Nanobody substitutions against a Bacillota acylphosphatase

The target is an acylphosphatase from Bacillota, a small enzyme that hydrolyses acyl phosphates. The site spans helices and neighbouring loops, and mixes hydrophobic with charged side chains. All structures and changes in binding here are computed, not measured.

Target sequence: MITLQLNVYGFVQGVGFRFFTQRLADSYGDLTGFVKNEMDGSVTIEVRGPKQSVMKFVEDVKRSPAPSGHVDRVSITEIVDEKSYNGFKVIGY

Starting nanobody: QVQLQESGGGLVQAGGSLRLSCAVSGSTFIFDYMGWYRQAPGKQREFVASISKSGRAGYRDSVKGRFTISRDNAKNTVYLQMNSLKPEDTAVYYCNAINYLGLGSGRYNGYWGQGTQVTVSS

Modelled complex:
């Protein structure tokens, strides 16, 4: 089990990015975490699950889960502290 | 082959209502998600709403409570009921349909309609 924080930059707000990210995470069946818009126009994702699923999810995020979105860059940080999440949630500001 | 055709746009006074429809032709396939996007002149296309084949819906925050997305799988059609319309809802509205290429996959086939104009006058 690994937990990553992703900071996602590009055309990622106002395009359904959070909605389709939740769908993407749920499609793996073994991912938990959240997706949140930031005030600077970026998106933050925290994702926890088996390493294989998490790394595949990261690659899918880079291709944009949203049909009209575009991802320019993803910054990745491993969260080493134990965290638990209830499902994969869309969070407001 | 697959074609999405929007209808139901038009001119309406602020506070009014419109119902958009989008029919799929060229296939009997029931898409995983169908939805609506909109684009005003000089602005980027923005998400409005999307609905899964099982009825799970998501909305742009600014339209929650005013707009309702629904679909009829038997008619292969998605609808957008737009109530309490505001001048800032003025845009061309595009239908979108997507189908995912497997479990645990971010890959999909996507299709877009040609759009229908919605104009909300004050």
């Amino acid at each position: 089990m690994i937990t990553l924080q992703l900071n996602v930059y590009g055309f990622v707000q106002g395009v359904g990015f959070r909605f389709f990210t939740q769908r993407l995470a749920d499609s793996y069946g073994d991912l938990t975490g959240f997706v949140k818009n930031e005030m600077d126009g970026s998106v933050t994702i925290e994702v926890r699950g088996p390493k294989q699923s998490v790394m595949k999810f990261v690659e899918d995020v880079k291709r944009s889960p949203a049909p009209s979105g575009h991802v320019d860059r993803v910054s990745i940080t491993e969260i080493v502290d134990e965290k638990s999440y209830n499902g994969f949630k869309v969070i407001g500001y | 082959q697959v074609q999405l055709q929007e209808s139901g746009g038009g001119l309406v006074q602020a506070g009014g209502s419109l119902r958009l429809s989008c029919a799929v032709s060229g296939s009997t396939f029931i898409f995983d998600y169908m939805g609506w996007y909109r684009q005003a002149p000089g602005k980027q296309r923005e998400f409005v709403a999307s609905i899964s084949k099982s009825g799970r819906a998501g909305y742009r925050d600014s339209v929650k409570g005013r707009f309702t997305i629904s679909r009829d799988n038997a008619k292969n059609t998605v609808y957008l009921q737009m109530n309490s319309l505001k001048p800032e809802d003025t845009a061309v509205y595009y239908c979108n349909a997507i189908n995912y290429l497997g479990l645990g996959s971010g890959r999909y086939n996507g299709y877009w309609g040609q759009g229908t104009q919605v104009t909300v006058s004050s």

Numbering runs sequentially along each chain, without an antibody scheme. The target's helices present F19, F20 and L24 alongside the charged R18, R23, D60 and R63, while its loops supply G14 to G16 and P67. The starting nanobody is the first working design, and a variant replaces the working design only by scoring above it.

1. S50G, in CDR2, scores below the working design. Binder S50 rests against target F19, and with glycine the model finds no reliable pose. Removing the side chain may leave the ring less well covered.

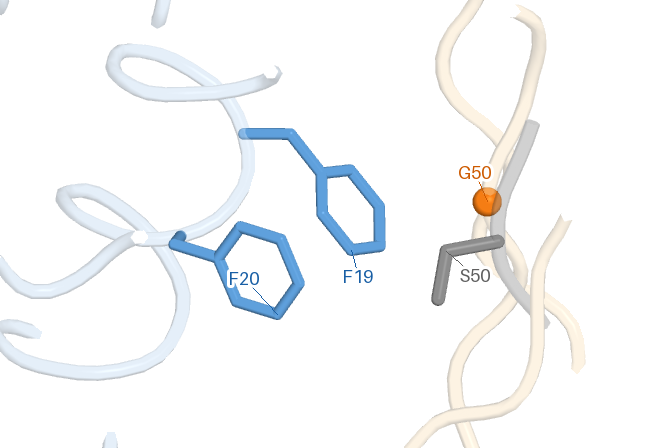
S50G beside target F19 and F20, with the old side chain in gray, the new residue in orange and the target in blue. Dashes in these pictures mark polar contacts in a single prediction; only those that persist from model to model count as bonds in the text.

2. G106E, in CDR3, is far less likely to bind, by the model. The glycine backbone hydrogen-bonds to target D60, whereas the variant cannot be placed with confidence. Glutamate probably crowds this close approach and brings negative charge toward the aspartate.

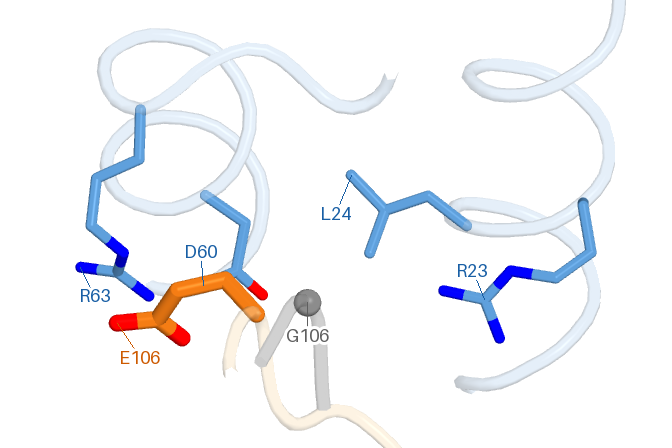
G106E laid onto the earlier pose, with target R23, L24, D60 and R63.

3. Y100E, also in CDR3, scores far below the working design. The tyrosine lies against target R23 and hydrogen-bonds to it, while the variant has no dependable pose. Glutamate could in principle pair with arginine, but charge seems a poor replacement for the ring.

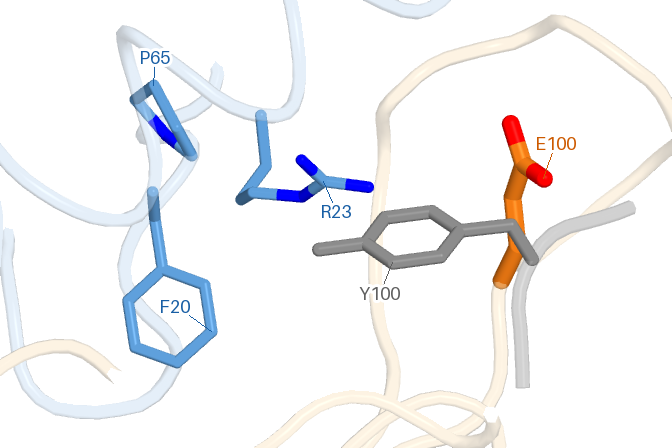
Y100E with target F20, R23 and P65.

4. With N96Q, at the base of CDR3, the variant scores far lower. The asparagine only grazes target P67, and glutamine leaves the pose uncertain. So slight a contact does not explain the loss.

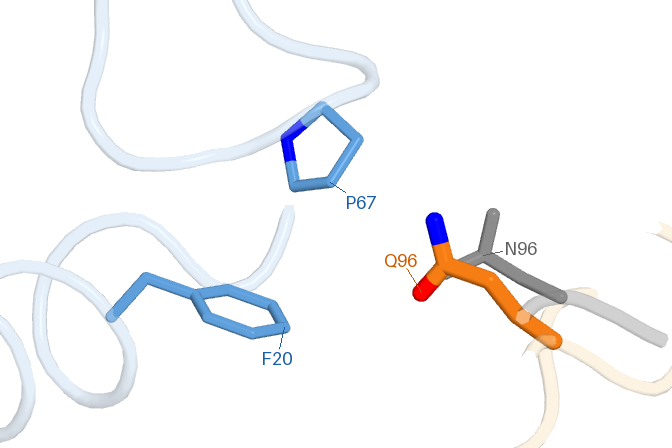
N96Q with target F20 and P67.

5. G58S/Y100P/Y108T is much less likely to bind, by the model. Beforehand, CDR2 G58 brushes target F19, while CDR3 Y100 and Y108 meet target R23 and P67 respectively. No trustworthy pose remains. Losing two rings and constraining the backbone with proline could both hurt, but the effects cannot be separated.

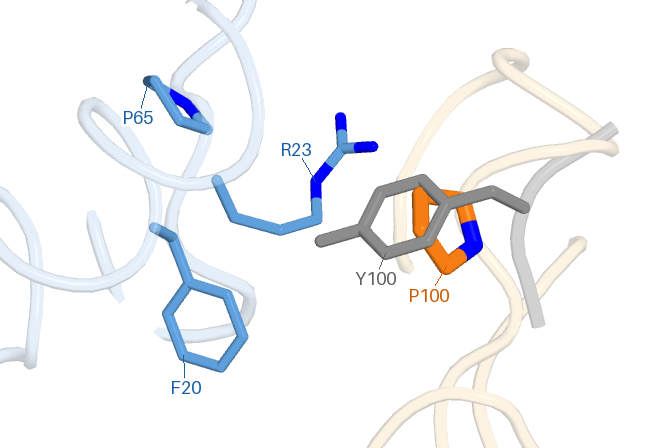
Y100P laid onto the earlier pose, with target F20, R23 and P65.

6. S50L scores far below the working design. Serine's contact with target F19 gives way to an unsettled pose. Leucine usually suits an aromatic neighbour, so the likely problem is a lack of room.

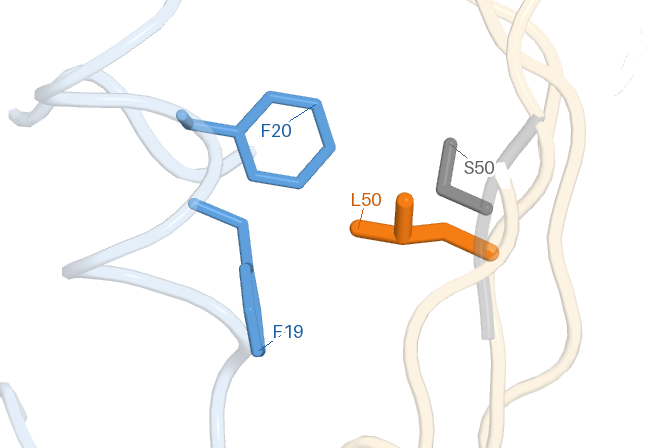
S50L with target F19 and F20.

7. G102R, in CDR3, scores above the working design and replaces it. Glycine has no lasting contact, whereas arginine forms a salt bridge with target D60, despite sitting near the positive target R63. The backbone of binder G104 gains a hydrogen bond to that R63, and binder R56 trades its bond to target Q22 for a position against target R23. Binder Y37 leaves target S68, and binder Y100 loses its bond to R23. The new polar contacts plausibly outweigh these losses.

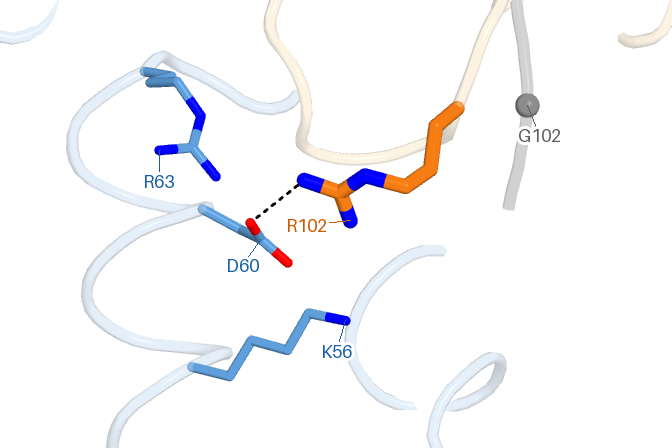
G102R with target K56, D60 and R63, the old binder laid onto the new pose.

8. K53E/R102G/N109D scores far below the new working design. Neither position 53 in CDR2 nor 109 in CDR3 holds a steady contact, before or after. The bridge to target D60 and binder G104's bond to target R63 disappear, although some starting contacts return. The reversal at 102 probably contributes, and the added negative charge may too.

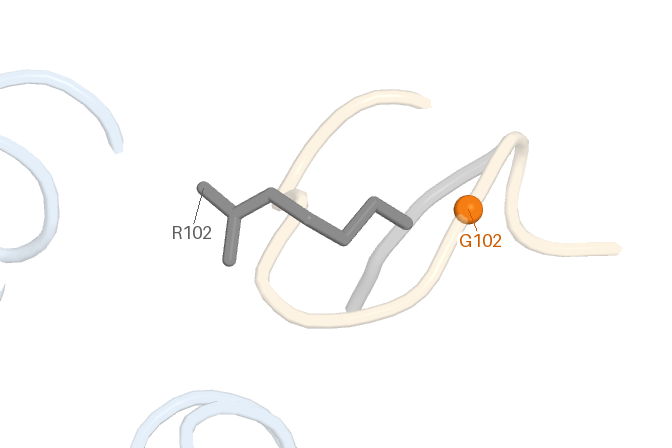
R102G, the old binder laid onto the new pose, with no target residue near enough to draw.

9. S50E makes binding far less likely, by the model. Serine touches target F19, but the glutamate variant cannot be positioned reliably. As with leucine, size may be the obstacle, here with the added cost of burying a charge.

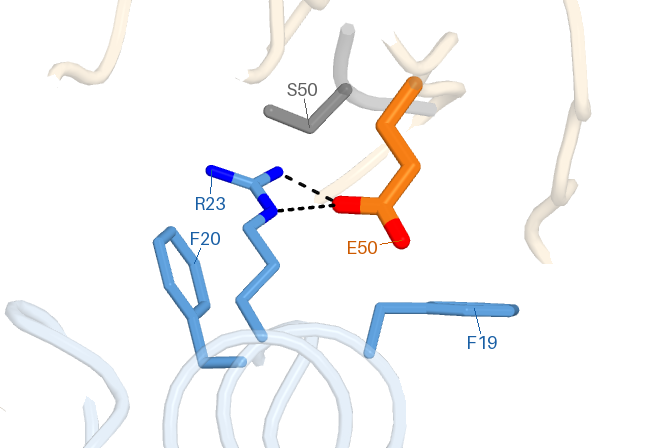
S50E with target F19, F20 and R23.

10. L103V, in CDR3, scores far lower. Leucine nestles against target R23 and L24, while valine only skims target L24 and S27. Binder G104 also loses its bond to target R63. Valine appears too short to seat this part of the loop.

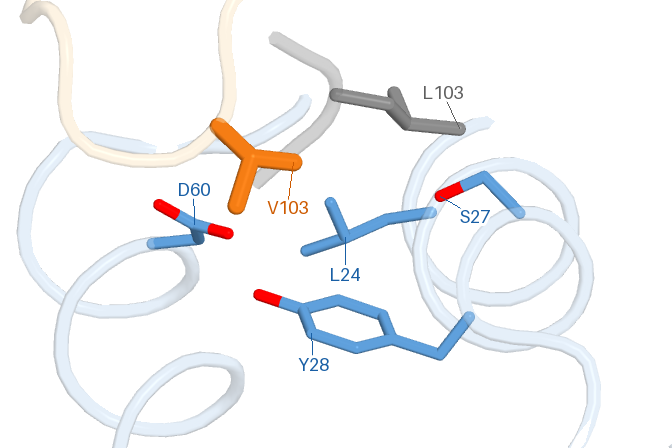
L103V with target L24, S27, Y28 and D60, the old binder laid onto the new pose.

11. Y33N, in CDR1, is far less likely to bind, by the model. Tyrosine covers target F19, F20 and R23, and asparagine yields no convincing pose. A small polar amide is probably a poor partner for this largely hydrophobic patch.

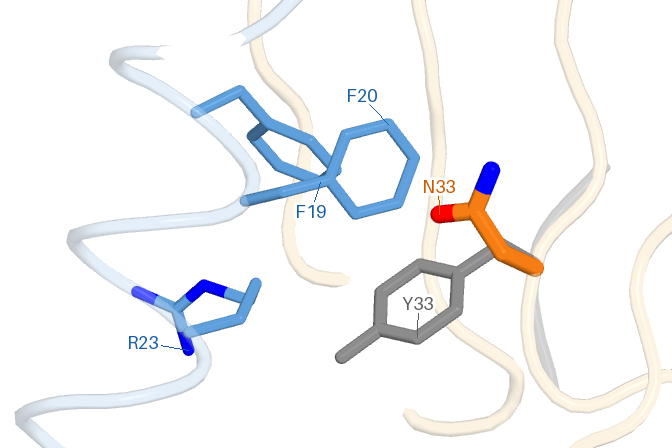
Y33N laid onto the earlier pose, with target F19, F20 and R23.

12. R56N, in CDR2, scores above the working design and is carried forward with G102R. Binder R56 presses against target R23, putting two positive charges together. Asparagine keeps the contact and adds a hydrogen bond, so the gain likely comes from exchanging repulsion for attraction.

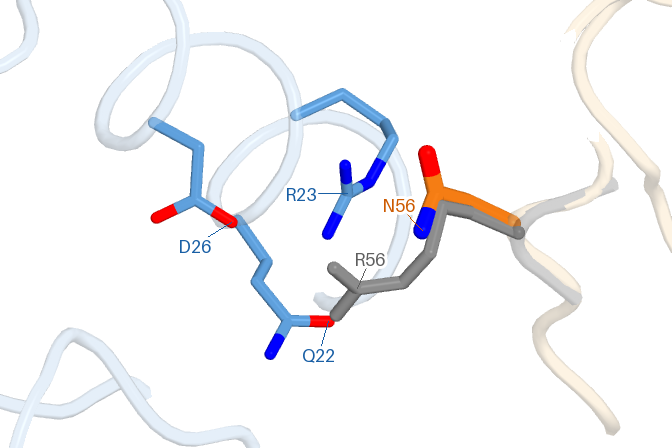
R56N with target Q22, R23 and D26.

13. S50G, now made on G102R/R56N, scores below the working design. Glycine hardly reaches target F19, and binder Y100 loses a hydrogen bond to the backbone of target P65. In the framework, Y37 gains a bond to the backbone of target V15 and Q44 meets target F11, apparently without making up the difference.

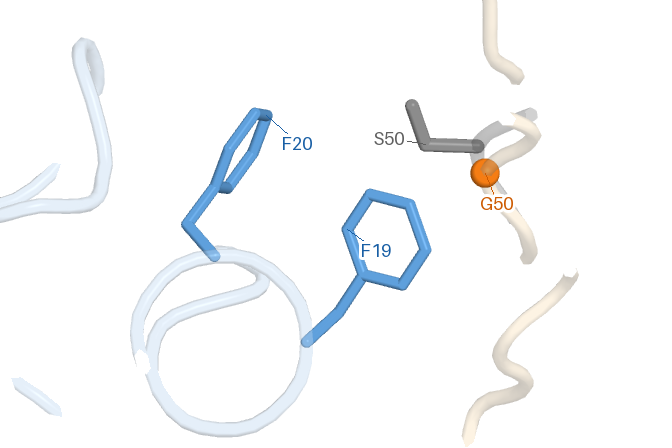
S50G with target F19 and F20.

14. Y33I scores far below the working design. Isoleucine still contacts target F19, F20 and R23, so the cost may lie elsewhere. Binder Y100 loses target F20 and P65, and binder R102 loses its bridge to target D60. New contacts from binder Y37, Q44 and I98, to target S68, F11 and F20 respectively, do not seem to compensate.

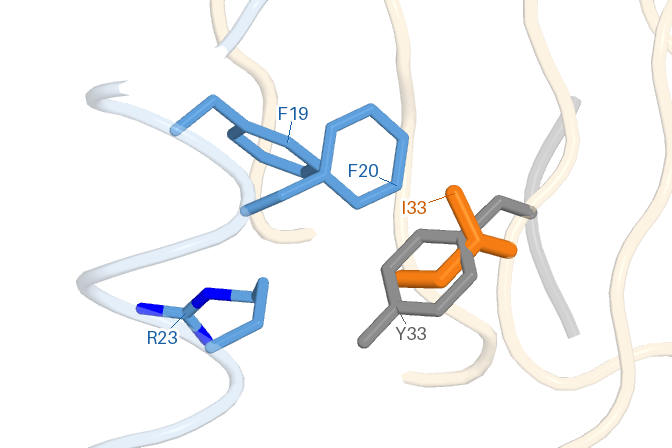
Y33I with target F19, F20 and R23.

15. With A57F, in CDR2, binding is less likely, by the model. Both side chains merely brush target F19, so the ring adds little. Binder K64 and I98 gain contacts with target Y93 and F20, but binder L103 leaves target L24 and binder G104 loses its bond to target R63. Those CDR3 losses may account for the drop.

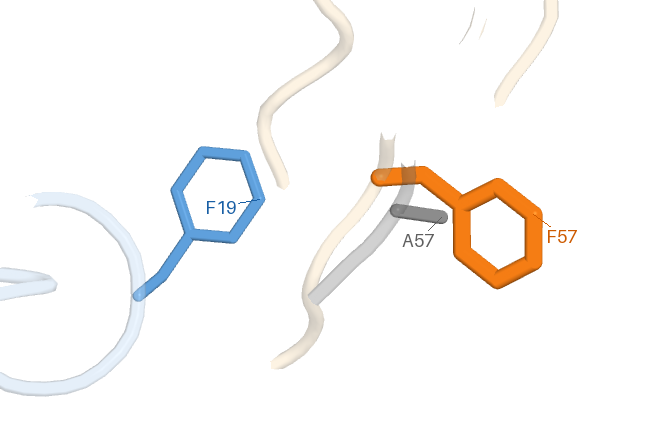
A57F with target F19.

16. Y33I/S50G/G110N scores above the working design and replaces it. Binder I33 keeps tyrosine's partners, target F19, F20 and R23, while G50 only grazes F19. In CDR3, N110 lightly touches target P67 where glycine has no steady contact. Binder I98 gains target F20, binder Y100 loses target F20 and P65, and the bridge from R102 to target D60 is lost. Y33I and S50G each score lower alone and G110N is never tested alone, so the gain belongs to the combination. The contacts do not explain it.

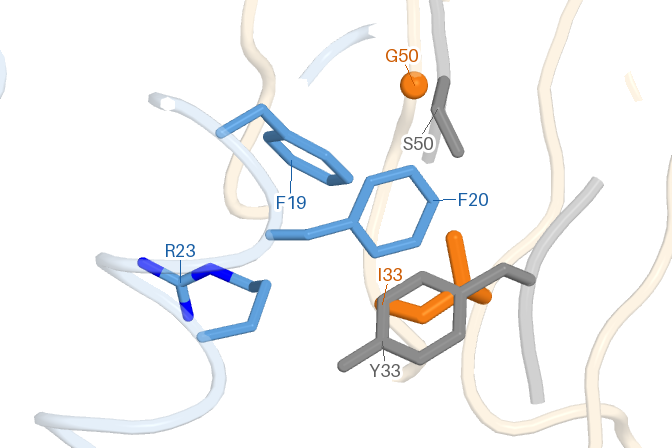
Y33I and S50G with target F19, F20 and R23.

The best design overall is Y33I/S50G/R56N/G102R/G110N, which scores far above the start and has a confidently predicted interface.

Final nanobody: QVQLQESGGGLVQAGGSLRLSCAVSGSTFIFDIMGWYRQAPGKQREFVAGISKSGNAGYRDSVKGRFTISRDNAKNTVYLQMNSLKPEDTAVYYCNAINYLRLGSGRYNNYWGQGTQVTVSS

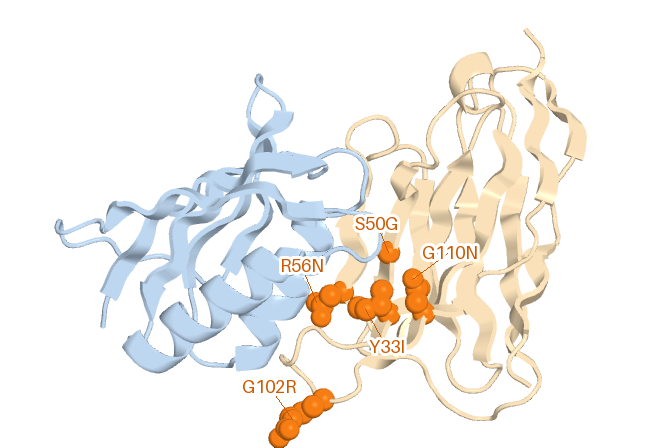
The final complex, with the target in pale blue, the binder in pale orange and side chains that differ from the start as orange spheres.

The predictions favor hydrophobic cover over target F19, F20 and P67, supplied in the final design by binder I33, F47, I98 and Y108. The framework adds polar anchors: F47 bonds backbone to backbone with target G14, and D61 pairs with target R18. F47, D61 and I98 are never varied, so their roles rest on the modelled structure.

Around this core, the model prefers a neutral hydrogen-bonding side chain at binder position 56, facing target R23, and leucine over valine at 103. It favors arginine over glycine at 102, although the bridge to target D60 does not persist in the final design.

The predictions argue against larger side chains at binder positions 50, 57 and 96, glutamate at 100 or 106, and asparagine at 33. They favor isoleucine at 33 and glycine at 50 only in the variant that joins them with N110, so a substitution that scores poorly alone can still belong in a better combination.